User: The target is a nuclear transport factor 2 family protein from Mycobacterium sp. URHB0044.

Target sequence: MTAGQNTVDAAAWVREHYATGTDALSVEGFVRDLADDVRMVSPAGELSGLAAVRASARALFSVLSALRHEIHTVATPSPSTIVVDATVTYWFLSGHQTSLPAVTTFQMRDGQVAIIHLDMDMTALRPAT

Starting binder: MSRVEELLRELVEEFKDQLGVNVEFIVEFLELAMEVGPDETEEEAAERFVERARRDPSYLLGKLLF

Computed backbone of the complex, before any changes:
């Protein structure tokens, strides 16, 4: 389960991570490769520690019927860094659907994810004024 | 239920039509994710968070989506 040794291995890891985690709506799949002290950083703030990240996944997945990443590129600017450019689609149990472009950076440490940096434009989520 | 939990639950209920019915997991998450400043109590931080989320719904949804 070693990610990020080269671009081919990193892309395979990313696909597996999404397929068994977020895109399966599986909390345990999502957190499987995360370090205990993982940080998840986004424009909305930072979550520190596995407990907080697990709670985030439980909350999100509890309101979705499906989640899908459409991966456009996977880059490895360094042996410890994986950058994913994707479109993420969320199908809410309410019936609402939204798609957002996202750039996700995984910083790896000792075979685990130490930092998830999420760059998403959340302004598309605002209710109509 | 604590005052923090009450405030967060009231907020999440306002977004129920968008988020569906799983209020408890969202409230639990927000309690863990809420940032408490050096000069405020947890209750004061919750009030500030709720006020901000009401003015800018993308702030709440941005905490949730990844």
């Amino acid at each position: 389960m070693t990610a990020g040794q080269n671009t081919v291995d990193a892309a395979a890891w990313v696909r597996e991570h999404y397929a068994t985690g977020t895109d399966a709506l599986s909390v345990e799949g999502f957190v499987r490769d995360l370090a205990d002290d993982v940080r998840m950083v986004s424009p909305a703030g930072e979550l520190s520690g596995l407990a907080a990240v697990r709670a985030s996944a439980r909350a999100l997945f509890s309101v979705l019927s499906a989640l899908r990443h459409e991966i456009h590129t996977v880059a490895t600017p360094s042996p410890s860094t994986i950058v994913v450019d994707a479109t993420v689609t969320y199908w809410f149990l309410s019936g609402h659907q939204t798609s957002l472009p996202a750039v996700t950076t995984f910083q790896m440490r000792d075979g685990q994810v130490a930092i998830i940096h999420l760059d998403m434009d959340m302004t598309a989520l605002r209710p109509a004024t | 239920m604590s005052r923090v939990e009450e405030l967060l639950r009231e907020l999440v209920e306002e977004f129920k039509d968008q988020l569906g019915v799983n209020v408890e997991f969202i409230v639990e998450f927000l309690e863990l994710a809420m940032e408490v400043g050096p000069d405020e109590t947890e209750e004061e931080a919750a009030e500030r968070f709720v006020e901000r989320a009401r003015r800018d719904p993308s702030y709440l949804l941005g905490k949730l989506l990844f």

Expert: All structures and effects on binding here come from computation, not experiment.

User: Does a candidate with F25D, F29Y and L32R gain or lose affinity relative to the starting template?

Expert: It is predicted to lose affinity. In binder helix 2, Asp25 keeps phenylalanine's contact with target Arg58 but gives up Ser62. Tyr29 covers target Leu47, Ala55, Ser56 and Ala59, as Phe29 does, and Arg32 settles against target Ala51. The smaller footprint at 25 may cost something, but no change is tested alone.

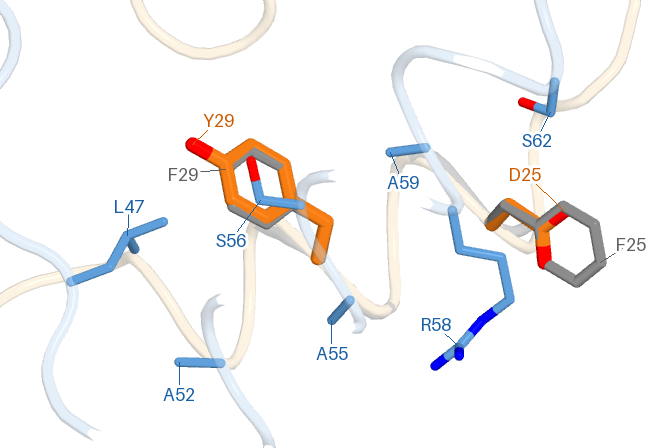
F29Y and F25D near target Leu47, Arg58 and Ser62, with old side chains gray, new ones orange and target residues blue. Here and below, any dashes link polar atoms that lie close in one sampled model; the text counts only contacts that most of the models share.

User: Would D17Y, K63I and L64W loosen the grip?

Expert: Yes, the predicted grip is far looser, and no reliable pose emerges. In the template, helix 4 uses Lys63 to hydrogen-bond to the backbone of target Ala44, while Asp17 and Leu64 only graze the target. Isoleucine has no side-chain donor, and tryptophan may be too bulky beside target Ala59 and Leu60.

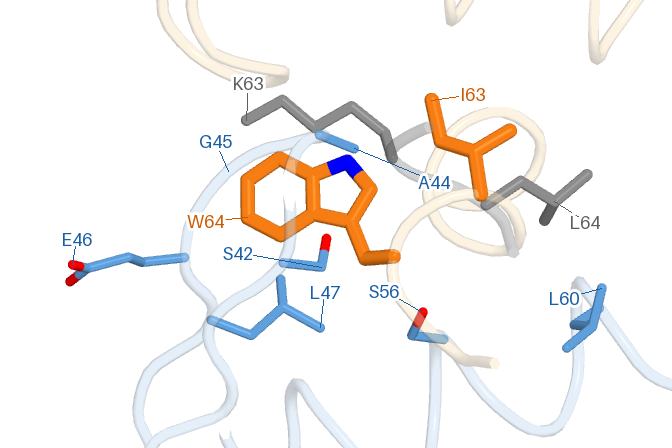
L64W and K63I near target Ala44, Leu47 and Leu60.

User: Should I26L, E28L and L61Y keep, gain or lose binding?

Expert: They are expected to lose binding, and the binder sits differently. Its Glu28 salt bridge to target Arg58 disappears, with Leu28 lying against target Leu125 and Arg126 instead. Binder positions 26 and 61 go from light contact to nothing steady. Losing the charge pair may help unseat helix 2.

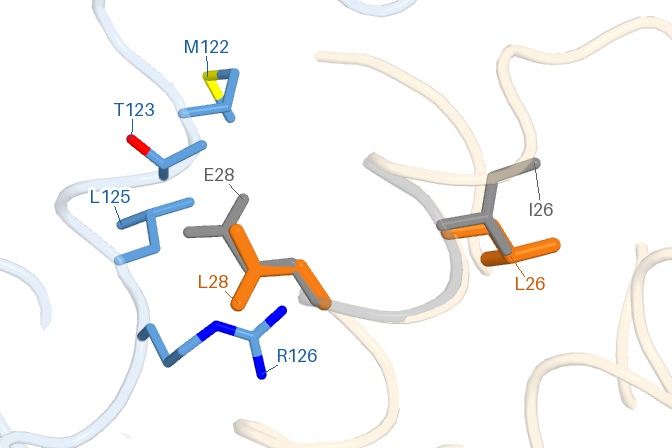
E28L and I26L near target Leu125 and Arg126, with the old binder laid onto the new pose.

User: Do F29V, E51K and F66R push affinity up or down?

Expert: Sharply down in the prediction, leaving the pose uncertain. The template's terminal Phe66 nestles among target Phe30, Met40, Ser56, Ala57, Leu60 and Phe61, and its backbone hydrogen-bonds to target Tyr90. That largely hydrophobic pocket probably suits charged arginine poorly. Valine also removes the binder's ring at 29, while its Glu51 has no stable contact to lose.

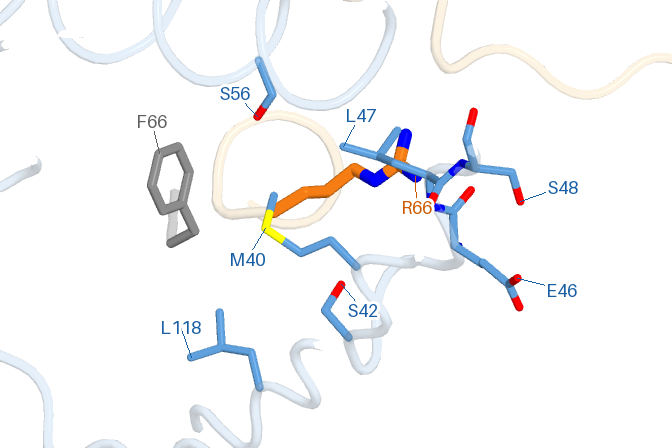
F66R near target Met40, Leu47 and Ser56, with the variant laid onto the earlier pose.

User: Characterise the binding outcome of G20Y, F25M and P57E.

Expert: Predicted binding is severely impaired, with no dependable placement. The binder loses Phe25's ring against target Arg58 and Ser62, and Pro57's contact with target Pro127. Its Gly20 makes no steady contact, but glycine allows loop shapes that tyrosine may resist. Any of these could contribute.

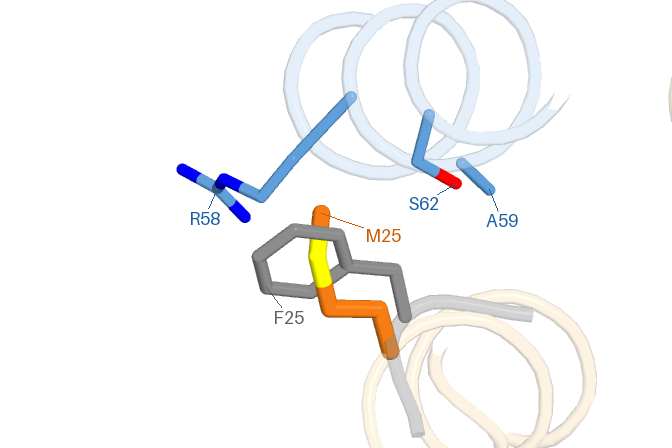
F25M beside target Arg58, Ala59 and Ser62.

User: Is affinity gained or lost with N22E, A33E and F66M?

Expert: Much is lost, by prediction, and the arrangement is unresolved. The template's loop residue Asn22 hydrogen-bonds to the backbone of target Ser62, and glutamate lacks its amide donor. Binder Glu33 puts charge where alanine brushes target Leu47. Methionine at 66 stays hydrophobic but may fill the pocket less well than a ring.

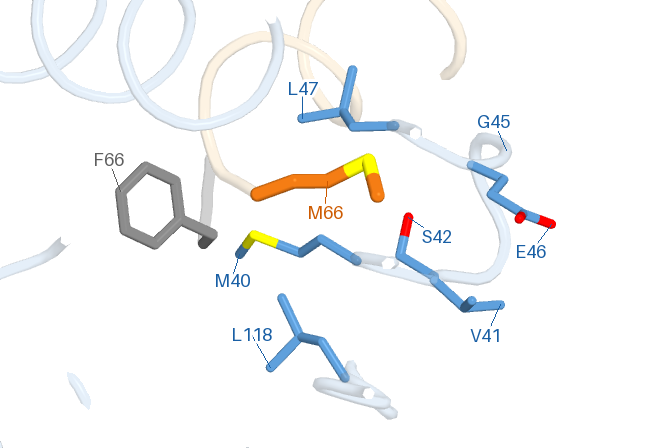
F66M near target Met40, Leu47 and Leu118.

User: Would E35F, L61M and G62L weaken the hold?

Expert: Yes, the modelled hold is much weaker, without a trustworthy pose. All three template residues touch only lightly: Glu35 at target Gly45 and Glu46, Leu61 at Leu125, and Gly62 at Ala44 and Met122. Lost contacts explain little, though leucine may need room that glycine does not.

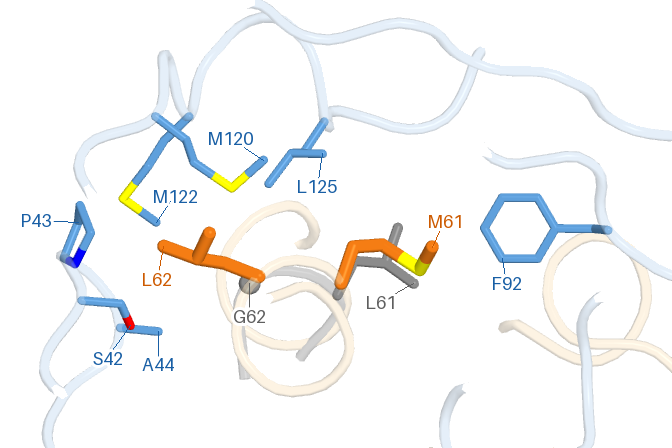
G62L and L61M near target Ala44, Met122 and Leu125.

User: What is expected of P57S, L65F and F66M?

Expert: A likely loss of binding, with the docking left unclear. Besides altering Pro57 and Phe66, this candidate replaces binder Leu65, which rests against target Tyr90, Phe92 and Leu125. The tail remains hydrophobic, so shape may matter as well as oiliness.

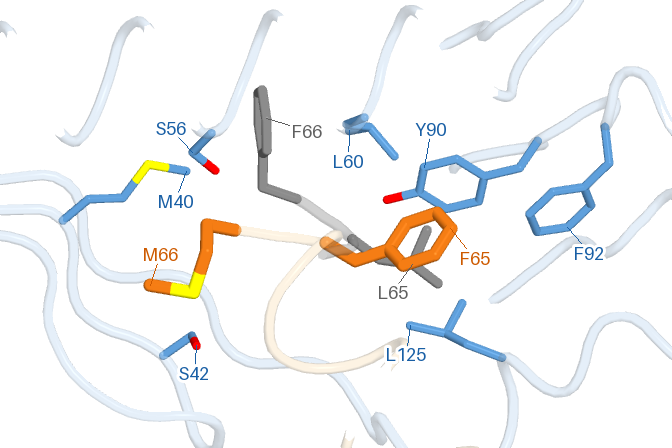
F66M and L65F near target Met40, Tyr90 and Phe92.

User: Which way do N22I, P57E and F66L move affinity?

Expert: Far down, as computed, and no convincing pose appears. Isoleucine cannot supply binder Asn22's side-chain hydrogen bond, and glutamate replaces the proline that meets target Pro127. Leucine at 66 is smaller than phenylalanine and may leave the pocket underfilled.

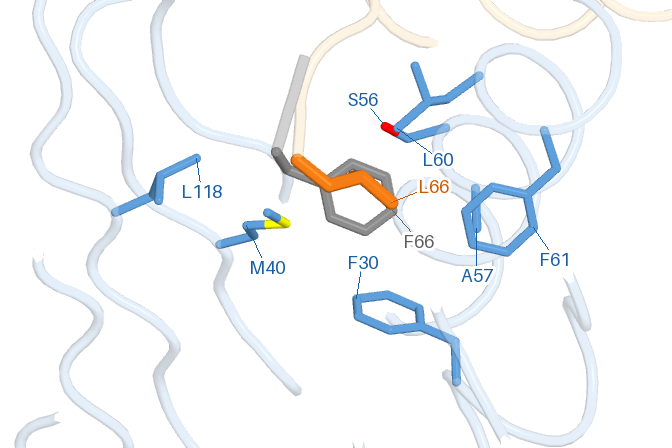
F66L among target Phe30, Met40, Leu60 and Phe61.

User: How does binding respond to E28R, A33E and L65G?

Expert: It is impaired in the model, and the pose shifts. Binder Arg28 abandons target Arg58, perhaps repelled, for Phe92, Leu125 and Pro127, hydrogen-bonding to the Leu125 backbone. Binder Glu33 skims target Leu93 and Ser94, and Gly65 retains none of leucine's packing. The new contacts apparently fail to compensate.

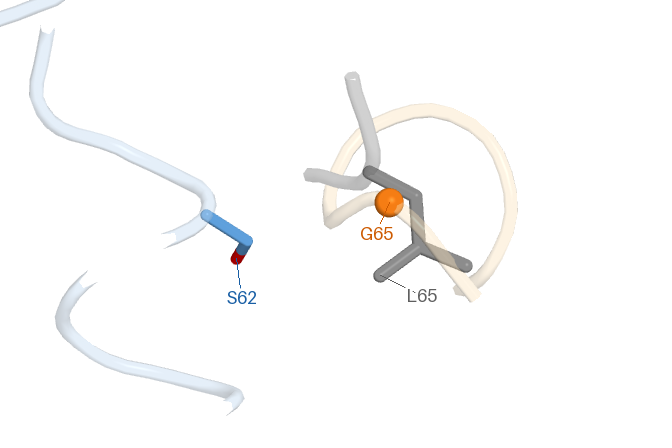
L65G with target Ser62, the old binder laid onto the new pose.

User: Does the candidate with F25Y, L32V and F66H gain or lose affinity?

Expert: It loses predicted affinity, and its position is uncertain. Tyrosine adds a hydroxyl to the binder ring facing target Arg58, and valine shortens a marginal contact with target Ala51 and Ala55. Histidine keeps a ring at 66, but probably too polar a ring for the pocket.

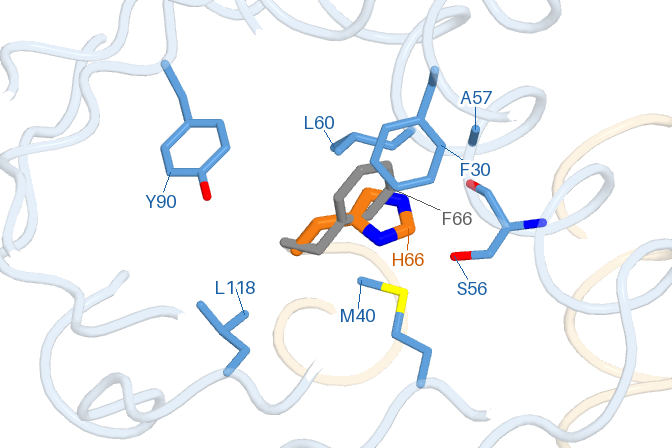
F66H among target Phe30, Met40, Leu60 and Tyr90.

User: Would the grip slacken with Q18M, L61F and F66N?

Expert: Yes, it slackens in the prediction, and no clear pose forms. The template's Gln18, in helix 1, has a backbone hydrogen bond to target Ser94, which methionine could in principle keep. Phenylalanine enlarges a light contact at 61. Small, polar asparagine in place of binder Phe66 is the likelier problem.

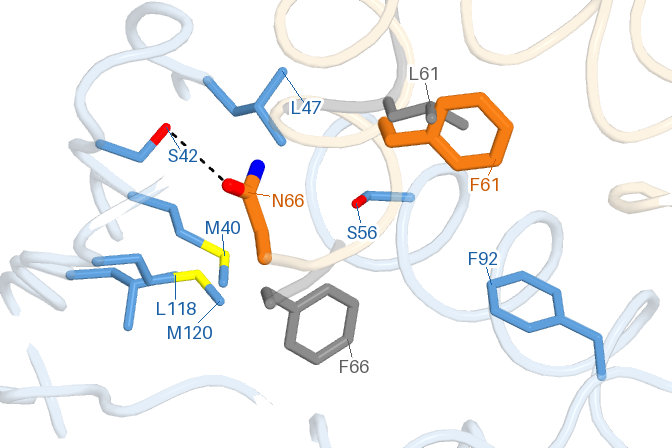
F66N and L61F near target Met40, Phe92 and Leu118.

User: Do E28D, D56E and F66Y keep, gain or lose binding?

Expert: They are expected to lose it, without a settled pose. Aspartate shortens the binder's reach toward target Arg58, while glutamate lengthens a loop residue grazing target Arg126. Tyrosine at 66 adds only a hydroxyl, which may be hard to bury. Even these conservative changes fare poorly together.

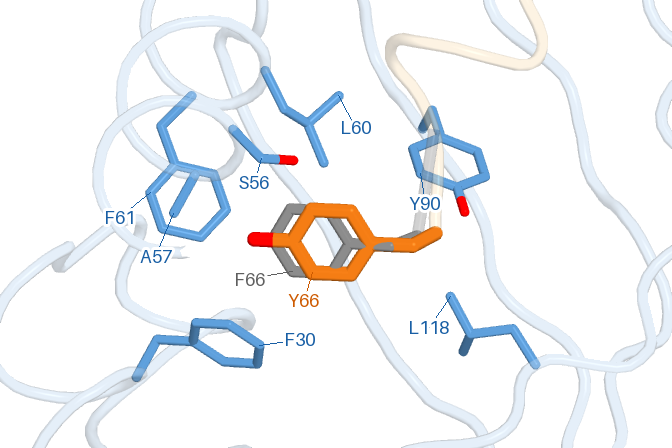
F66Y among target Phe30, Leu60, Phe61 and Tyr90.

User: Do F25D, F29Y and L61I send affinity up or down?

Expert: Up, by prediction, so this candidate becomes the template. Binder Asp25 trades contact with target Ser62 for a salt bridge to Arg58, and Tyr29 keeps phenylalanine's partners. Binder Ile61 sits against target Phe92, whereas leucine only brushes Leu125. The gain comes despite binder Gln18 and Asn22 losing their hydrogen bonds.

The first candidate shares F25D and F29Y, but has L32R rather than L61I and lacks this salt bridge. The pair's benefit, if any, seems to depend on its surroundings.

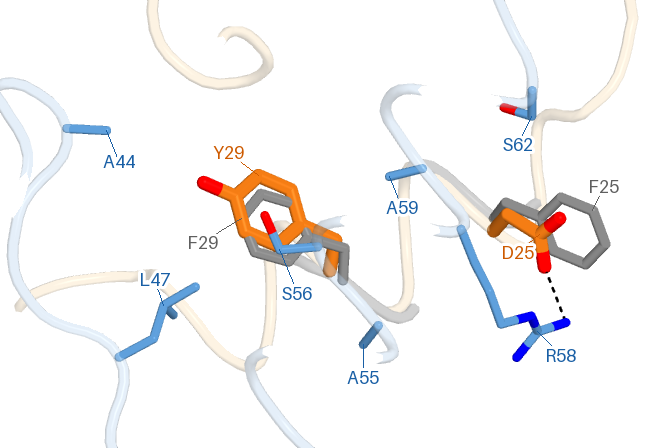
F29Y and F25D near target Leu47, Ala55 and Arg58.

User: Characterise the effect of D25W, Y29L and L65D.

Expert: Computed binding is heavily impaired relative to the new template, with no credible pose. Tryptophan removes the binder's new salt bridge, and leucine removes its ring over target Leu47 and Ala55. Aspartate brings charge where binder Leu65 meets target Tyr90, Phe92, Met122 and Leu125, probably a poor match for those hydrophobic surfaces.

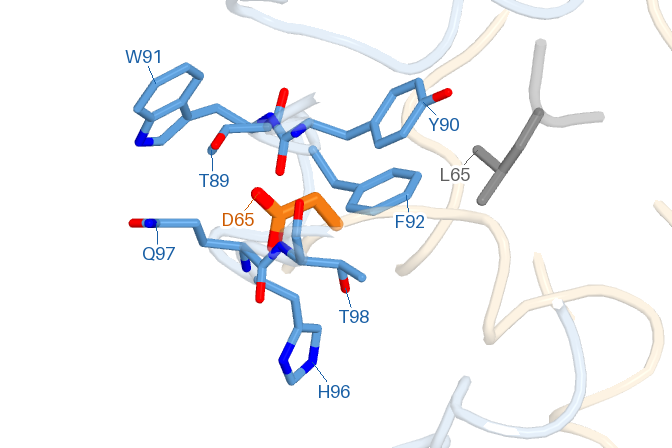
L65D near target Tyr90 and Phe92, with the variant laid onto the earlier pose.

User: Is affinity gained or lost with V21P, L32R and S58G?

Expert: A large gain is predicted, and all three carry forward. Binder Arg32 lies against target Ala51 and Ala52, where leucine only skims Ala52 and Ala55. Binder Gly58 exchanges serine's packing against target Leu125 for light contact with Met122 and Leu125. Binder Pro21, unlike valine, grazes target Leu93, and Asn22 regains its hydrogen bond to the target Ser62 backbone.

Proline may steady that loop, but these modest differences do not fully explain the gain. L32R also appears in the weaker first candidate, so it cannot simply take the credit.

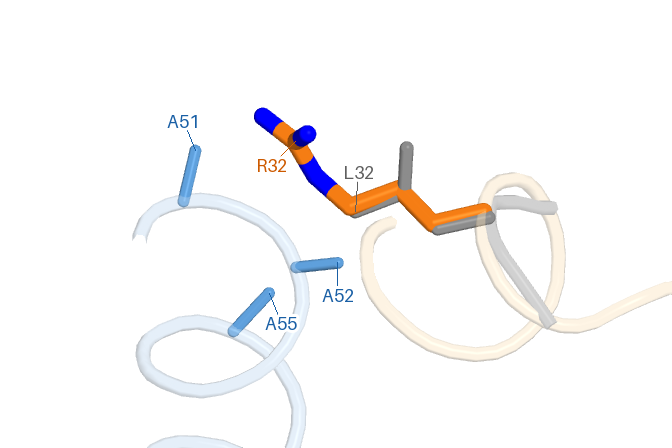
L32R beside target Ala51, Ala52 and Ala55.

User: Which design is best overall, and what does this target want?

Expert: That last candidate, with a confidently modelled interface and far better predicted binding than the start. It carries V21P, F25D, F29Y, L32R, S58G and L61I.

Final binder: MSRVEELLRELVEEFKDQLGPNVEDIVEYLERAMEVGPDETEEEAAERFVERARRDPGYLIGKLLF

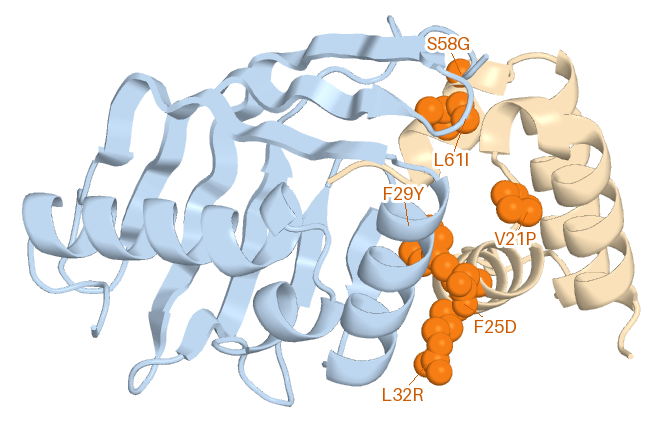
The whole final complex, with the target pale blue, the binder pale orange and side chains differing from the start as orange spheres.

The predictions favor a hydrophobic binder tail: Phe66 in the pocket lined by target Phe30, Met40, Leu60 and Phe61, Leu65 against target Tyr90 and Phe92, and Ile61 against target Phe92 and Leu125. Along binder helix 2, they favor acidic Asp25 and Glu28 flanking target Arg58, an aromatic ring at 29 over target Leu47 and Ala55, and, in this setting, Arg32 along target Ala51 and Ala52.

The favored binder also keeps Asn22 and Lys63 bonding to the target backbone at Ser62 and Ala44, and Pro57 against target Pro127. Its Pro21 and Gly58 may help through shape.

The predictions argue against replacing binder Phe66 or Leu65, removing the acid at 28, or adding bulk at 62 and 64. Every candidate combines changes, so these preferences remain inferences about individual positions.